# Designing an antibody Fv against a receptor serine/threonine kinase

An arginine, set in a loop just after a tryptophan, was the most distinctive residue of the site on this target, a receptor protein serine/threonine kinase from Bilateria. The binder was an antibody Fv. All complexes described here were modeled, and all binding outcomes were predicted from those models rather than measured.

Target sequence: MYWLCRRYRYTSLVSIQTSEPSLLTTPLTPTANDFQPLQLIEIKARGRFGAVWKAQWRNQCVACKVFPLQDRQSWISEHEIYNLPNMQHENVLQFLGTEKRGEGLDTTFWLITEFHQRGSLYDYLKANLVSWNSLCLIAESMVRGLAFLHEPSGSKPPIAHRDFKSKNVLLMNDTTACIADFGLAIKFDPGKKLCENHGQVS

Starting design: VH: QVQLVQSGAEVKKPGASVKVSCKASGYDFIDYDMVWVRQAPGQGLEWMGDLIIQSSKPFYSENFKGRVTMTRDTSTSTVYMELSSLRSEDTAVYYCARAPFLSMLLEHWGQGTLVTVSS VL: DIQMTQSPSSLSASVGDRVTITCQASQDITKKLSWYQQKPGKAPKLLIYYADKLADGVPSRFSGSGSGQDYTLTISSLQPEDFATYYCLQYYDTQVTFGQGTKLEIK

This is the structural model for those sequences.
Amino acid sequence: MYWLCRRYRYTSLVSIQTSEPSLLTTPLTPTANDFQPLQLIEIKARGRFGAVWKAQWRNQCVACKVFPLQDRQSWISEHEIYNLPNMQHENVLQFLGTEKRGEGLDTTFWLITEFHQRGSLYDYLKANLVSWNSLCLIAESMVRGLAFLHEPSGSKPPIAHRDFKSKNVLLMNDTTACIADFGLAIKFDPGKKLCENHGQVS
Amino acid sequence: QVQLVQSGAEVKKPGASVKVSCKASGYDFIDYDMVWVRQAPGQGLEWMGDLIIQSSKPFYSENFKGRVTMTRDTSTSTVYMELSSLRSEDTAVYYCARAPFLSMLLEHWGQGTLVTVSS
Amino acid sequence: DIQMTQSPSSLSASVGDRVTITCQASQDITKKLSWYQQKPGKAPKLLIYYADKLADGVPSRFSGSGSGQDYTLTISSLQPEDFATYYCLQYYDTQVTFGQGTKLEIK
Repeated sequence: MYWLCRRYRYTSLVSIQTSEPSLLTTPLTPTANDFQPLQLIEIKARGRFGAVWKAQWRNQCVACKVFPLQDRQSWISEHEIYNLPNMQHENVLQFLGTEKRGEGLDTTFWLITEFHQRGSLYDYLKANLVSWNSLCLIAESMVRGLAFLHEPSGSKPPIAHRDFKSKNVLLMNDTTACIADFGLAIKFDPGKKLCENHGQVS
Repeated sequence: QVQLVQSGAEVKKPGASVKVSCKASGYDFIDYDMVWVRQAPGQGLEWMGDLIIQSSKPFYSENFKGRVTMTRDTSTSTVYMELSSLRSEDTAVYYCARAPFLSMLLEHWGQGTLVTVSS
Repeated sequence: DIQMTQSPSSLSASVGDRVTITCQASQDITKKLSWYQQKPGKAPKLLIYYADKLADGVPSRFSGSGSGQDYTLTISSLQPEDFATYYCLQYYDTQVTFGQGTKLEIK
């Protein structure tokens, strides 16, 4: 079973293979069984690294980003950002945890977050009309999230997202959004400078 | 090898708060969730909430929402449950229990902490 | 909330007896049910998860079954150390609930 990278931010594969749903549930799940806490339902997006699944946890949904073995470093990088201290903010996607599943070449690396049914802002705006007032409130919430990432807070360093776009912003409700996809994000350690020369003024 | 050692018994007056600690050892603390369950004298078990240790994300029972806070300190491998606005019916043994990530399989339990609320 | 109703509330049985305890959920919980044993003065012990999977170190005389709303814990040959209170737990809903318990007394 191959991951279909047709539309990396939208819709399940169900619309293409409605008569063969079992083929959509097989790949990259390392021998998932019925008693595991997470049950993968459908692929929602395929990104630069890994694919995002809608998954069932208890009677609610979570998002599960599944990285194959060759993309382990991207999983480490994104996990490292979410695991920074004081990363909780209304406008930053809520991280839940990570897992490593499978063995050998079949090993997969999972990153679990809250699920937002409305999907990315990009896809939502393509399919829906949004009032000017709602769009302004959404934009304001995005800026609050970005400002939070950029500002240090306690032991949280400043963070540059480096891929901030409507495709990486998830719509939570009619007026609020959260920033997602930290695969290219970098942190700025305290005391380090982007300009390394102490005797120079730029 | 896995141990969950809870703080000692407490006696509180109505309206006060209590904070029970649960110190974990013998395993990789970040890889598991912590669940709080209580049992009033002569009564059954009651789920209070769970804390996903990796993210510090809590999920609270609606019966306690607004009065319960669950936190953790990864540097000491310790989880805390704080219950505020105590009433006499909060008299119970409070247990912490460890579960694999998201599983609710409560394989290891602390020894329990008796909290007595009396005037 | 999902209500979990255990039957019976208590029972007495002799060593060697086959004992059955039931747990009924107020809705389908898709086998997301576990069974716990608790002896007086002790913390609970996990016996069964996912309705019918035996936890590590649990004697094979314990078994679980069921689906949908109706679940059963069976002890095939009761031993003296099985005197305890038994609880079911549903973990299907984000609001997790225990059954009220079944007290098993040895005659």

Numbering runs sequentially along each chain, without an antibody numbering scheme. Binder residues are marked VH or VL, and unmarked residues belong to the target.

At the start, the arginine, R58, formed a salt bridge with VH D50, and CDR-L3 lay along R58, N59 and Q60. VH F59 and VH L102 rested against W57. CDR-H2 and VH F101 covered the strand around L96, while VL Y49, VL Y50 and VL K53 surrounded F35. Each variant was made from, and compared with, the best design so far, called the reference.

1. When S to I at position 55 of VH and Y to W at position 50 of VL were introduced, predicted binding declined sharply. VH S55 had hydrogen-bonded to the backbone of F95 and L96, and VL Y50 to that of D34. Isoleucine has no hydroxyl and tryptophan is bulkier than tyrosine, so either could have spoiled the fit. The variant could not be placed reliably on the target, and the reference stayed.

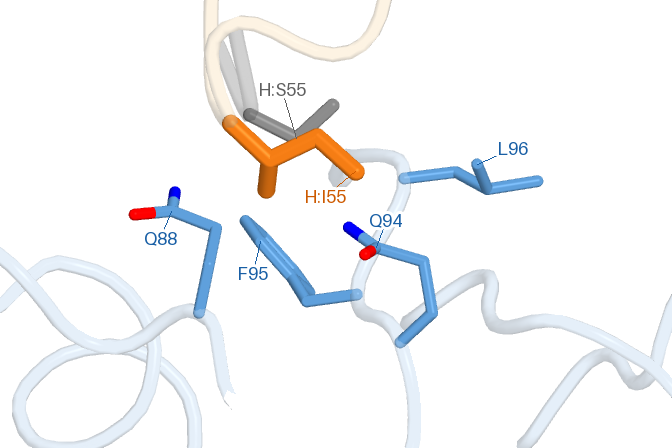
VH S to I at position 55, laid onto the earlier pose near Q88, Q94, F95 and L96, with the old side chain gray, the new one orange and target residues blue. The close-ups each come from a single predicted structure, whose polar contacts are dashed; only those that persist from model to model count as bonds in the text.

2. After F to T at position 59 of VH and Y to L at position 91 of VL, the binder was predicted to bind much as before. The smaller VH T59 gave up W57 and only grazed R58, while VL L91 settled against P37. The binder shifted, bringing VH M104 onto W57 as VH L102 lost its hold on P37, L38 and W57. Gains and losses may have canceled, and neither mutation was kept.

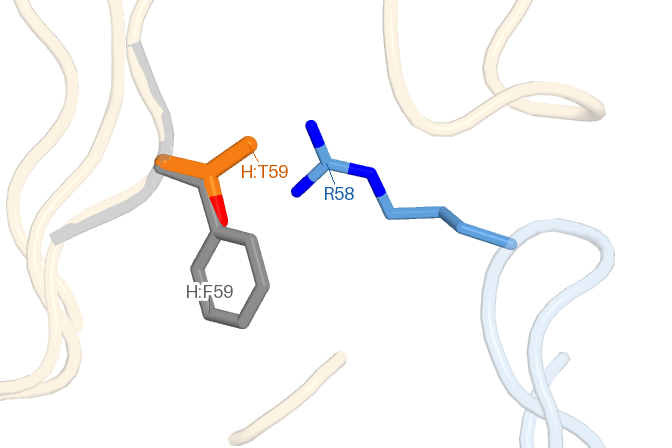
VH F to T at position 59 near R58, with the old binder laid onto the new pose.

3. The pairing of S to R at position 56 and S to E at position 103, both in VH, seemed to help predicted binding. VH R56 reached beyond Q88 toward N83, L84 and P85, and VH E103 brushed F35 where the serine had brushed P37. These contacts were all faint, and VH L102 lost P37 while VL Y50 lost its hydrogen bond to D34, so the contacts did not explain the gain. The variant became the reference.

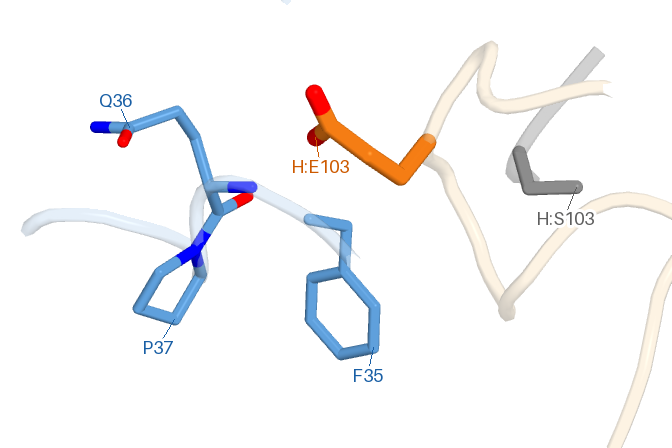
VH S to E at position 103, with F35, Q36 and P37.

4. With P to R at position 100 of VH and Y to M at position 92 of VL, the predicted change in binding was a large decrease. VL Y92 had lain against N59 and shared a backbone hydrogen bond with it. VH P100 had no stable contact, but its ring may have shaped CDR-H3 for VH F101 and VH L102. No dependable complex emerged, and both mutations were dropped.

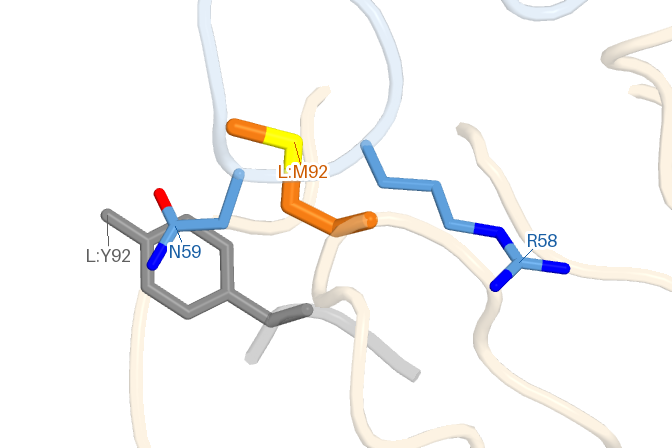
VL Y to M at position 92, with R58 and N59.

5. The variant with D to G at position 31 and P to R at position 100, both in VH, was predicted to bind far less tightly than the reference. Neither original residue had touched the target consistently, yet the binding mode became uncertain. This second loss with VH R100 suggested a structural role for the proline, although glycine could also have loosened CDR-H1. The reference stood.

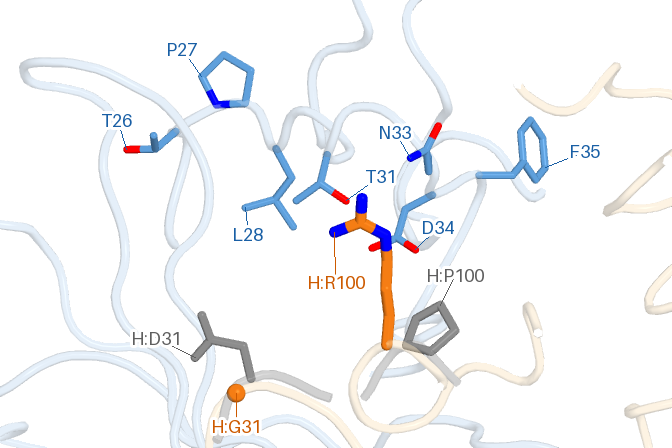
VH P to R at position 100 and D to G at position 31, with the target stretch from T26 to F35.

6. Under T to I at position 94 of VL, the modeled interaction was about as strong as before. In this reference the threonine had only skimmed R58, N59 and Q60. Isoleucine fitted against W57, R58 and Q60, its backbone hydrogen-bonded to R58, and VL Y49 gained contact with F35. The added contacts brought no clear benefit, and the mutation was not adopted.

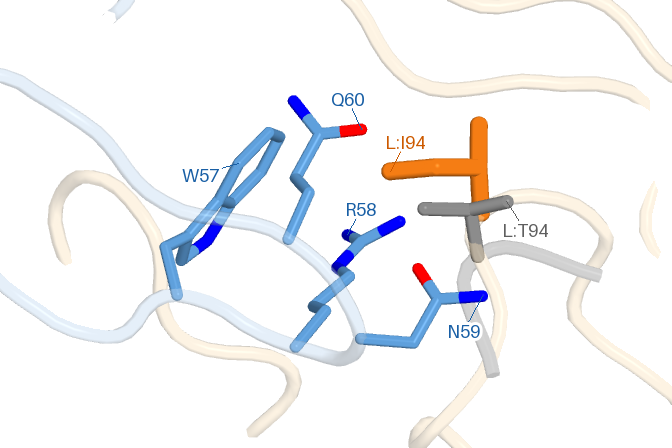
VL T to I at position 94, with W57, R58, N59 and Q60.

7. When E to S at position 103 and E to A at position 107 were made in VH, predicted binding fell steeply. VH E103 had been a marginal neighbor of F35 and VH E107 had no regular contact, yet the variant found no trustworthy placement. Serine had served at position 103 in the starting design, which cast some suspicion on the alanine, perhaps through the shape or charge of CDR-H3. Neither was retained.

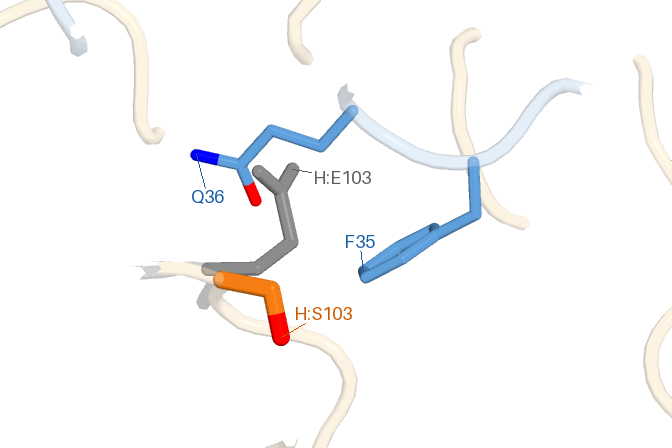
VH E to S at position 103, with F35 and Q36.

8. After V to T at position 96 of VL, the binder was expected to bind much more tightly. Threonine is close to valine in shape but replaces a methyl with a hydroxyl, and a glancing contact with R58 became a hydrogen bond. VL K32 and VL Y92 also closed against R58, and the VL Y91 backbone bonded to it, although VL D93 lost a hydrogen bond to N59. A polar partner apparently helped seat the arginine. This variant became the reference.

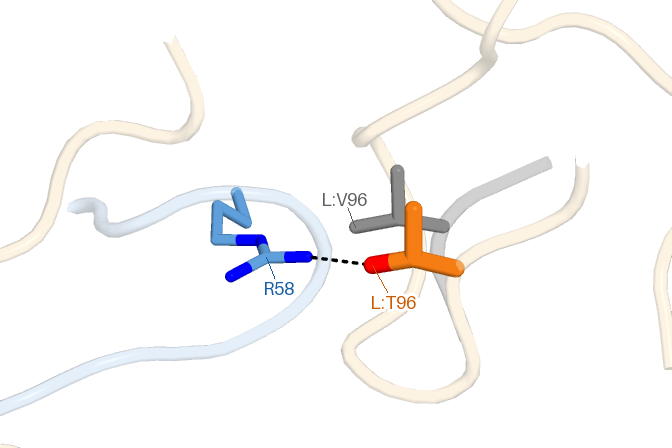
VL V to T at position 96, with R58.

9. Changing Y to T at position 92 and D to A at position 93 of VL seemed to hurt predicted binding badly. The original pair had lain against N59 and made backbone hydrogen bonds to R58 and N59. Smaller side chains could in principle keep those bonds, but would offer less surface and might alter the loop. The modeled placement was unreliable, and the reference was kept.

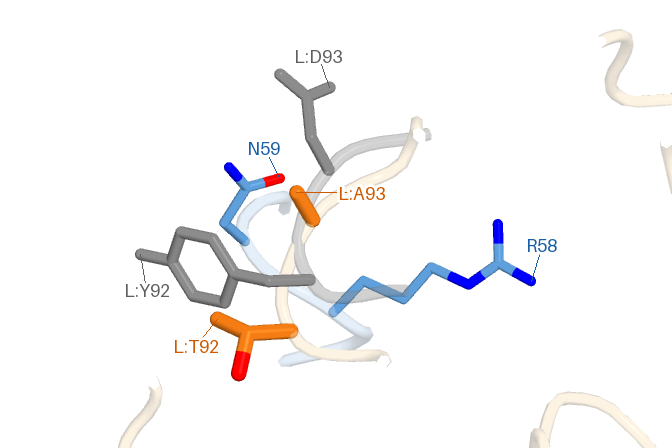
VL Y to T at position 92 and D to A at position 93, with R58 and N59.

10. For D to G at position 50 and S to T at position 55 of VH, the prediction was a large decrease in binding. VH D50 was only lightly touching R58 in this reference, but glycine removed a negative charge near the arginine. VH S55 had nestled against F95 and L96, where threonine could retain a hydroxyl but needed room for an extra methyl. No convincing complex formed, and the pair was discarded.

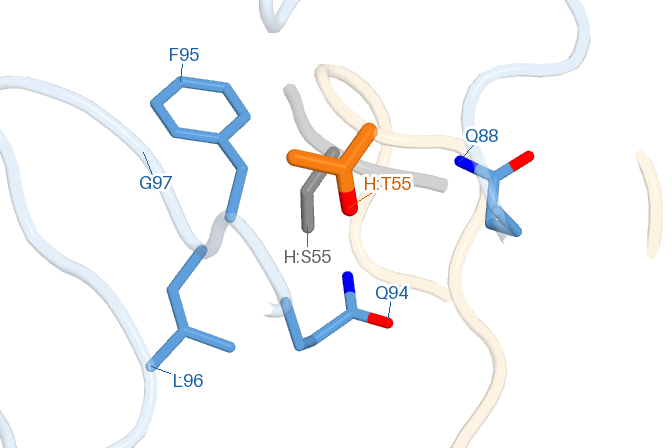
VH S to T at position 55, laid onto the earlier pose near Q88 and Q94 to G97.

11. Taken together, K to E at position 32 and D to W at position 93 of VL gave a variant expected to bind far less tightly. Despite its complementary charge, VL E32 scarcely reached R58, against which the lysine had rested. VL W93 kept the backbone bond to R58 and the contact with N59, but the binder moved and VL T94 lost W57. The bulky indole may have forced that movement. The reference was unchanged.

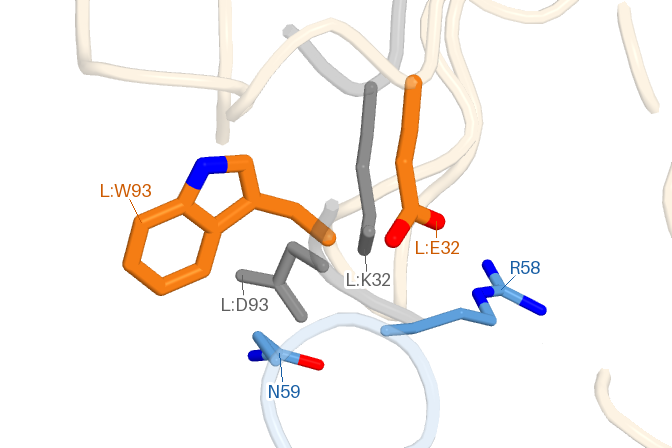
VL D to W at position 93 and K to E at position 32, with R58 and N59.

12. With S to I at position 55 and E to L at position 107 of VH, the predicted interaction was severely undermined. Isoleucine again removed the hydroxyl that had bonded to the L96 backbone, and leucine replaced a glutamate with no lasting target contact. The binder's position could not be established. Both sites had figured in earlier losses, so either could have been responsible, and neither mutation was carried forward.

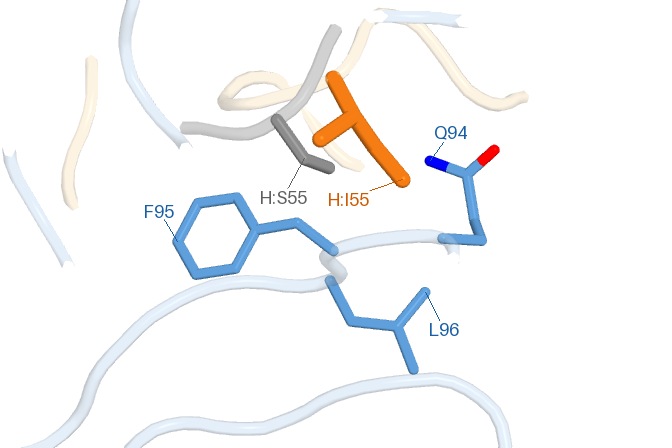
VH S to I at position 55, with Q94, F95 and L96.

13. When L to F at position 105 of VH and Y to S at position 92 of VL were introduced, predicted binding declined greatly. VH position 105 stayed clear of the target. VL S92 kept the backbone bond to N59 but lost the tyrosine's close fit against R58 and N59. As the binder shifted, VL K32 and VL Y91 lost their hold on R58, and VL D93 traded packing against N59 for a hydrogen bond. The ring may have braced this region, and the reference was retained.

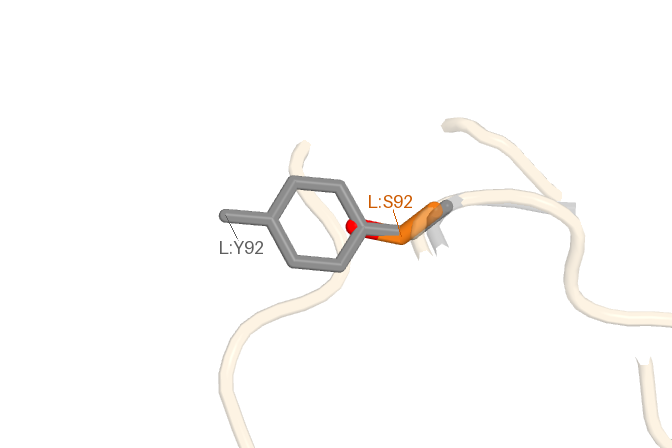
VL Y to S at position 92, with the old binder laid onto the new pose and no target residue near enough to draw.

14. After K to Q at position 32 and T to I at position 94 of VL, the binder was predicted to bind more tightly. VL I94 extended the threonine's contact with W57 to R58 and Q60, and VL D93 regained its hydrogen bond to N59. VL Q32 only grazed R58, but removed a positive charge beside it. Isoleucine alone had been neutral in variant 6, so the gain may have depended on the glutamine or on VL T96, acquired since. Both mutations were kept.

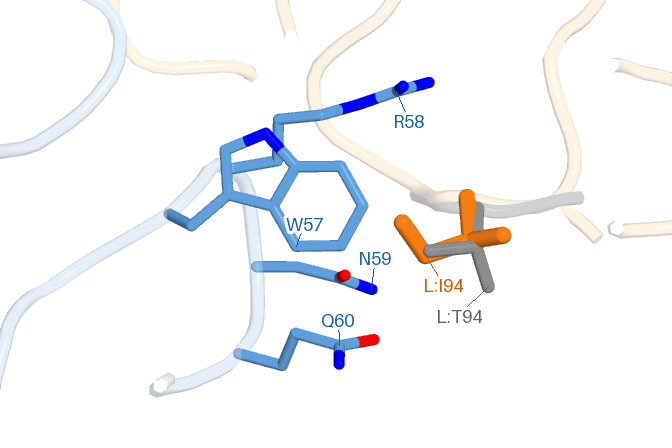
VL T to I at position 94, with W57, R58, N59 and Q60.

Variant 14 was the best design overall, with a confidently modeled interface and far better predicted binding than the start. It carried VH R56, VH E103, VL Q32, VL I94 and VL T96.

Final design: VH: QVQLVQSGAEVKKPGASVKVSCKASGYDFIDYDMVWVRQAPGQGLEWMGDLIIQSRKPFYSENFKGRVTMTRDTSTSTVYMELSSLRSEDTAVYYCARAPFLEMLLEHWGQGTLVTVSS VL: DIQMTQSPSSLSASVGDRVTITCQASQDITKQLSWYQQKPGKAPKLLIYYADKLADGVPSRFSGSGSGQDYTLTISSLQPEDFATYYCLQYYDIQTTFGQGTKLEIK

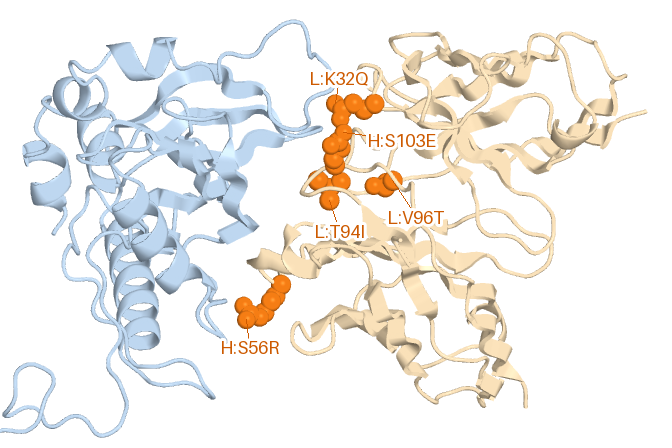
The final complex, with the target pale blue, the binder pale orange and side chains that differ from the start as orange spheres.

The predictions favored a binder that enclosed R58 with polar partners: a small hydroxyl at VL 96, the best-supported single choice, along with a salt bridge from VH D50 and backbone bonds from VL Y91 and VL D93. They also favored an aromatic ring at VL 92 against R58 and N59 and, in the final setting, isoleucine at VL 94 beside W57.

Elsewhere, the favored design offered small or polar side chains, VH S55 and VH Q54, to the backbone of F95, L96 and T98. Hydrophobic VH I52 and VH F101 covered L96, VH F59 and VH L102 met W57, and VL Y49 and VL Y50 lay against F35.

The predictions argued against branched side chains at VH 55, loss of the ring at VL 92 or the acid at VL 93, and replacement of VH P100 or VH E107, even though these last two had no stable target contact. Each of these warnings came from paired mutations, so none fixed the blame on a single residue.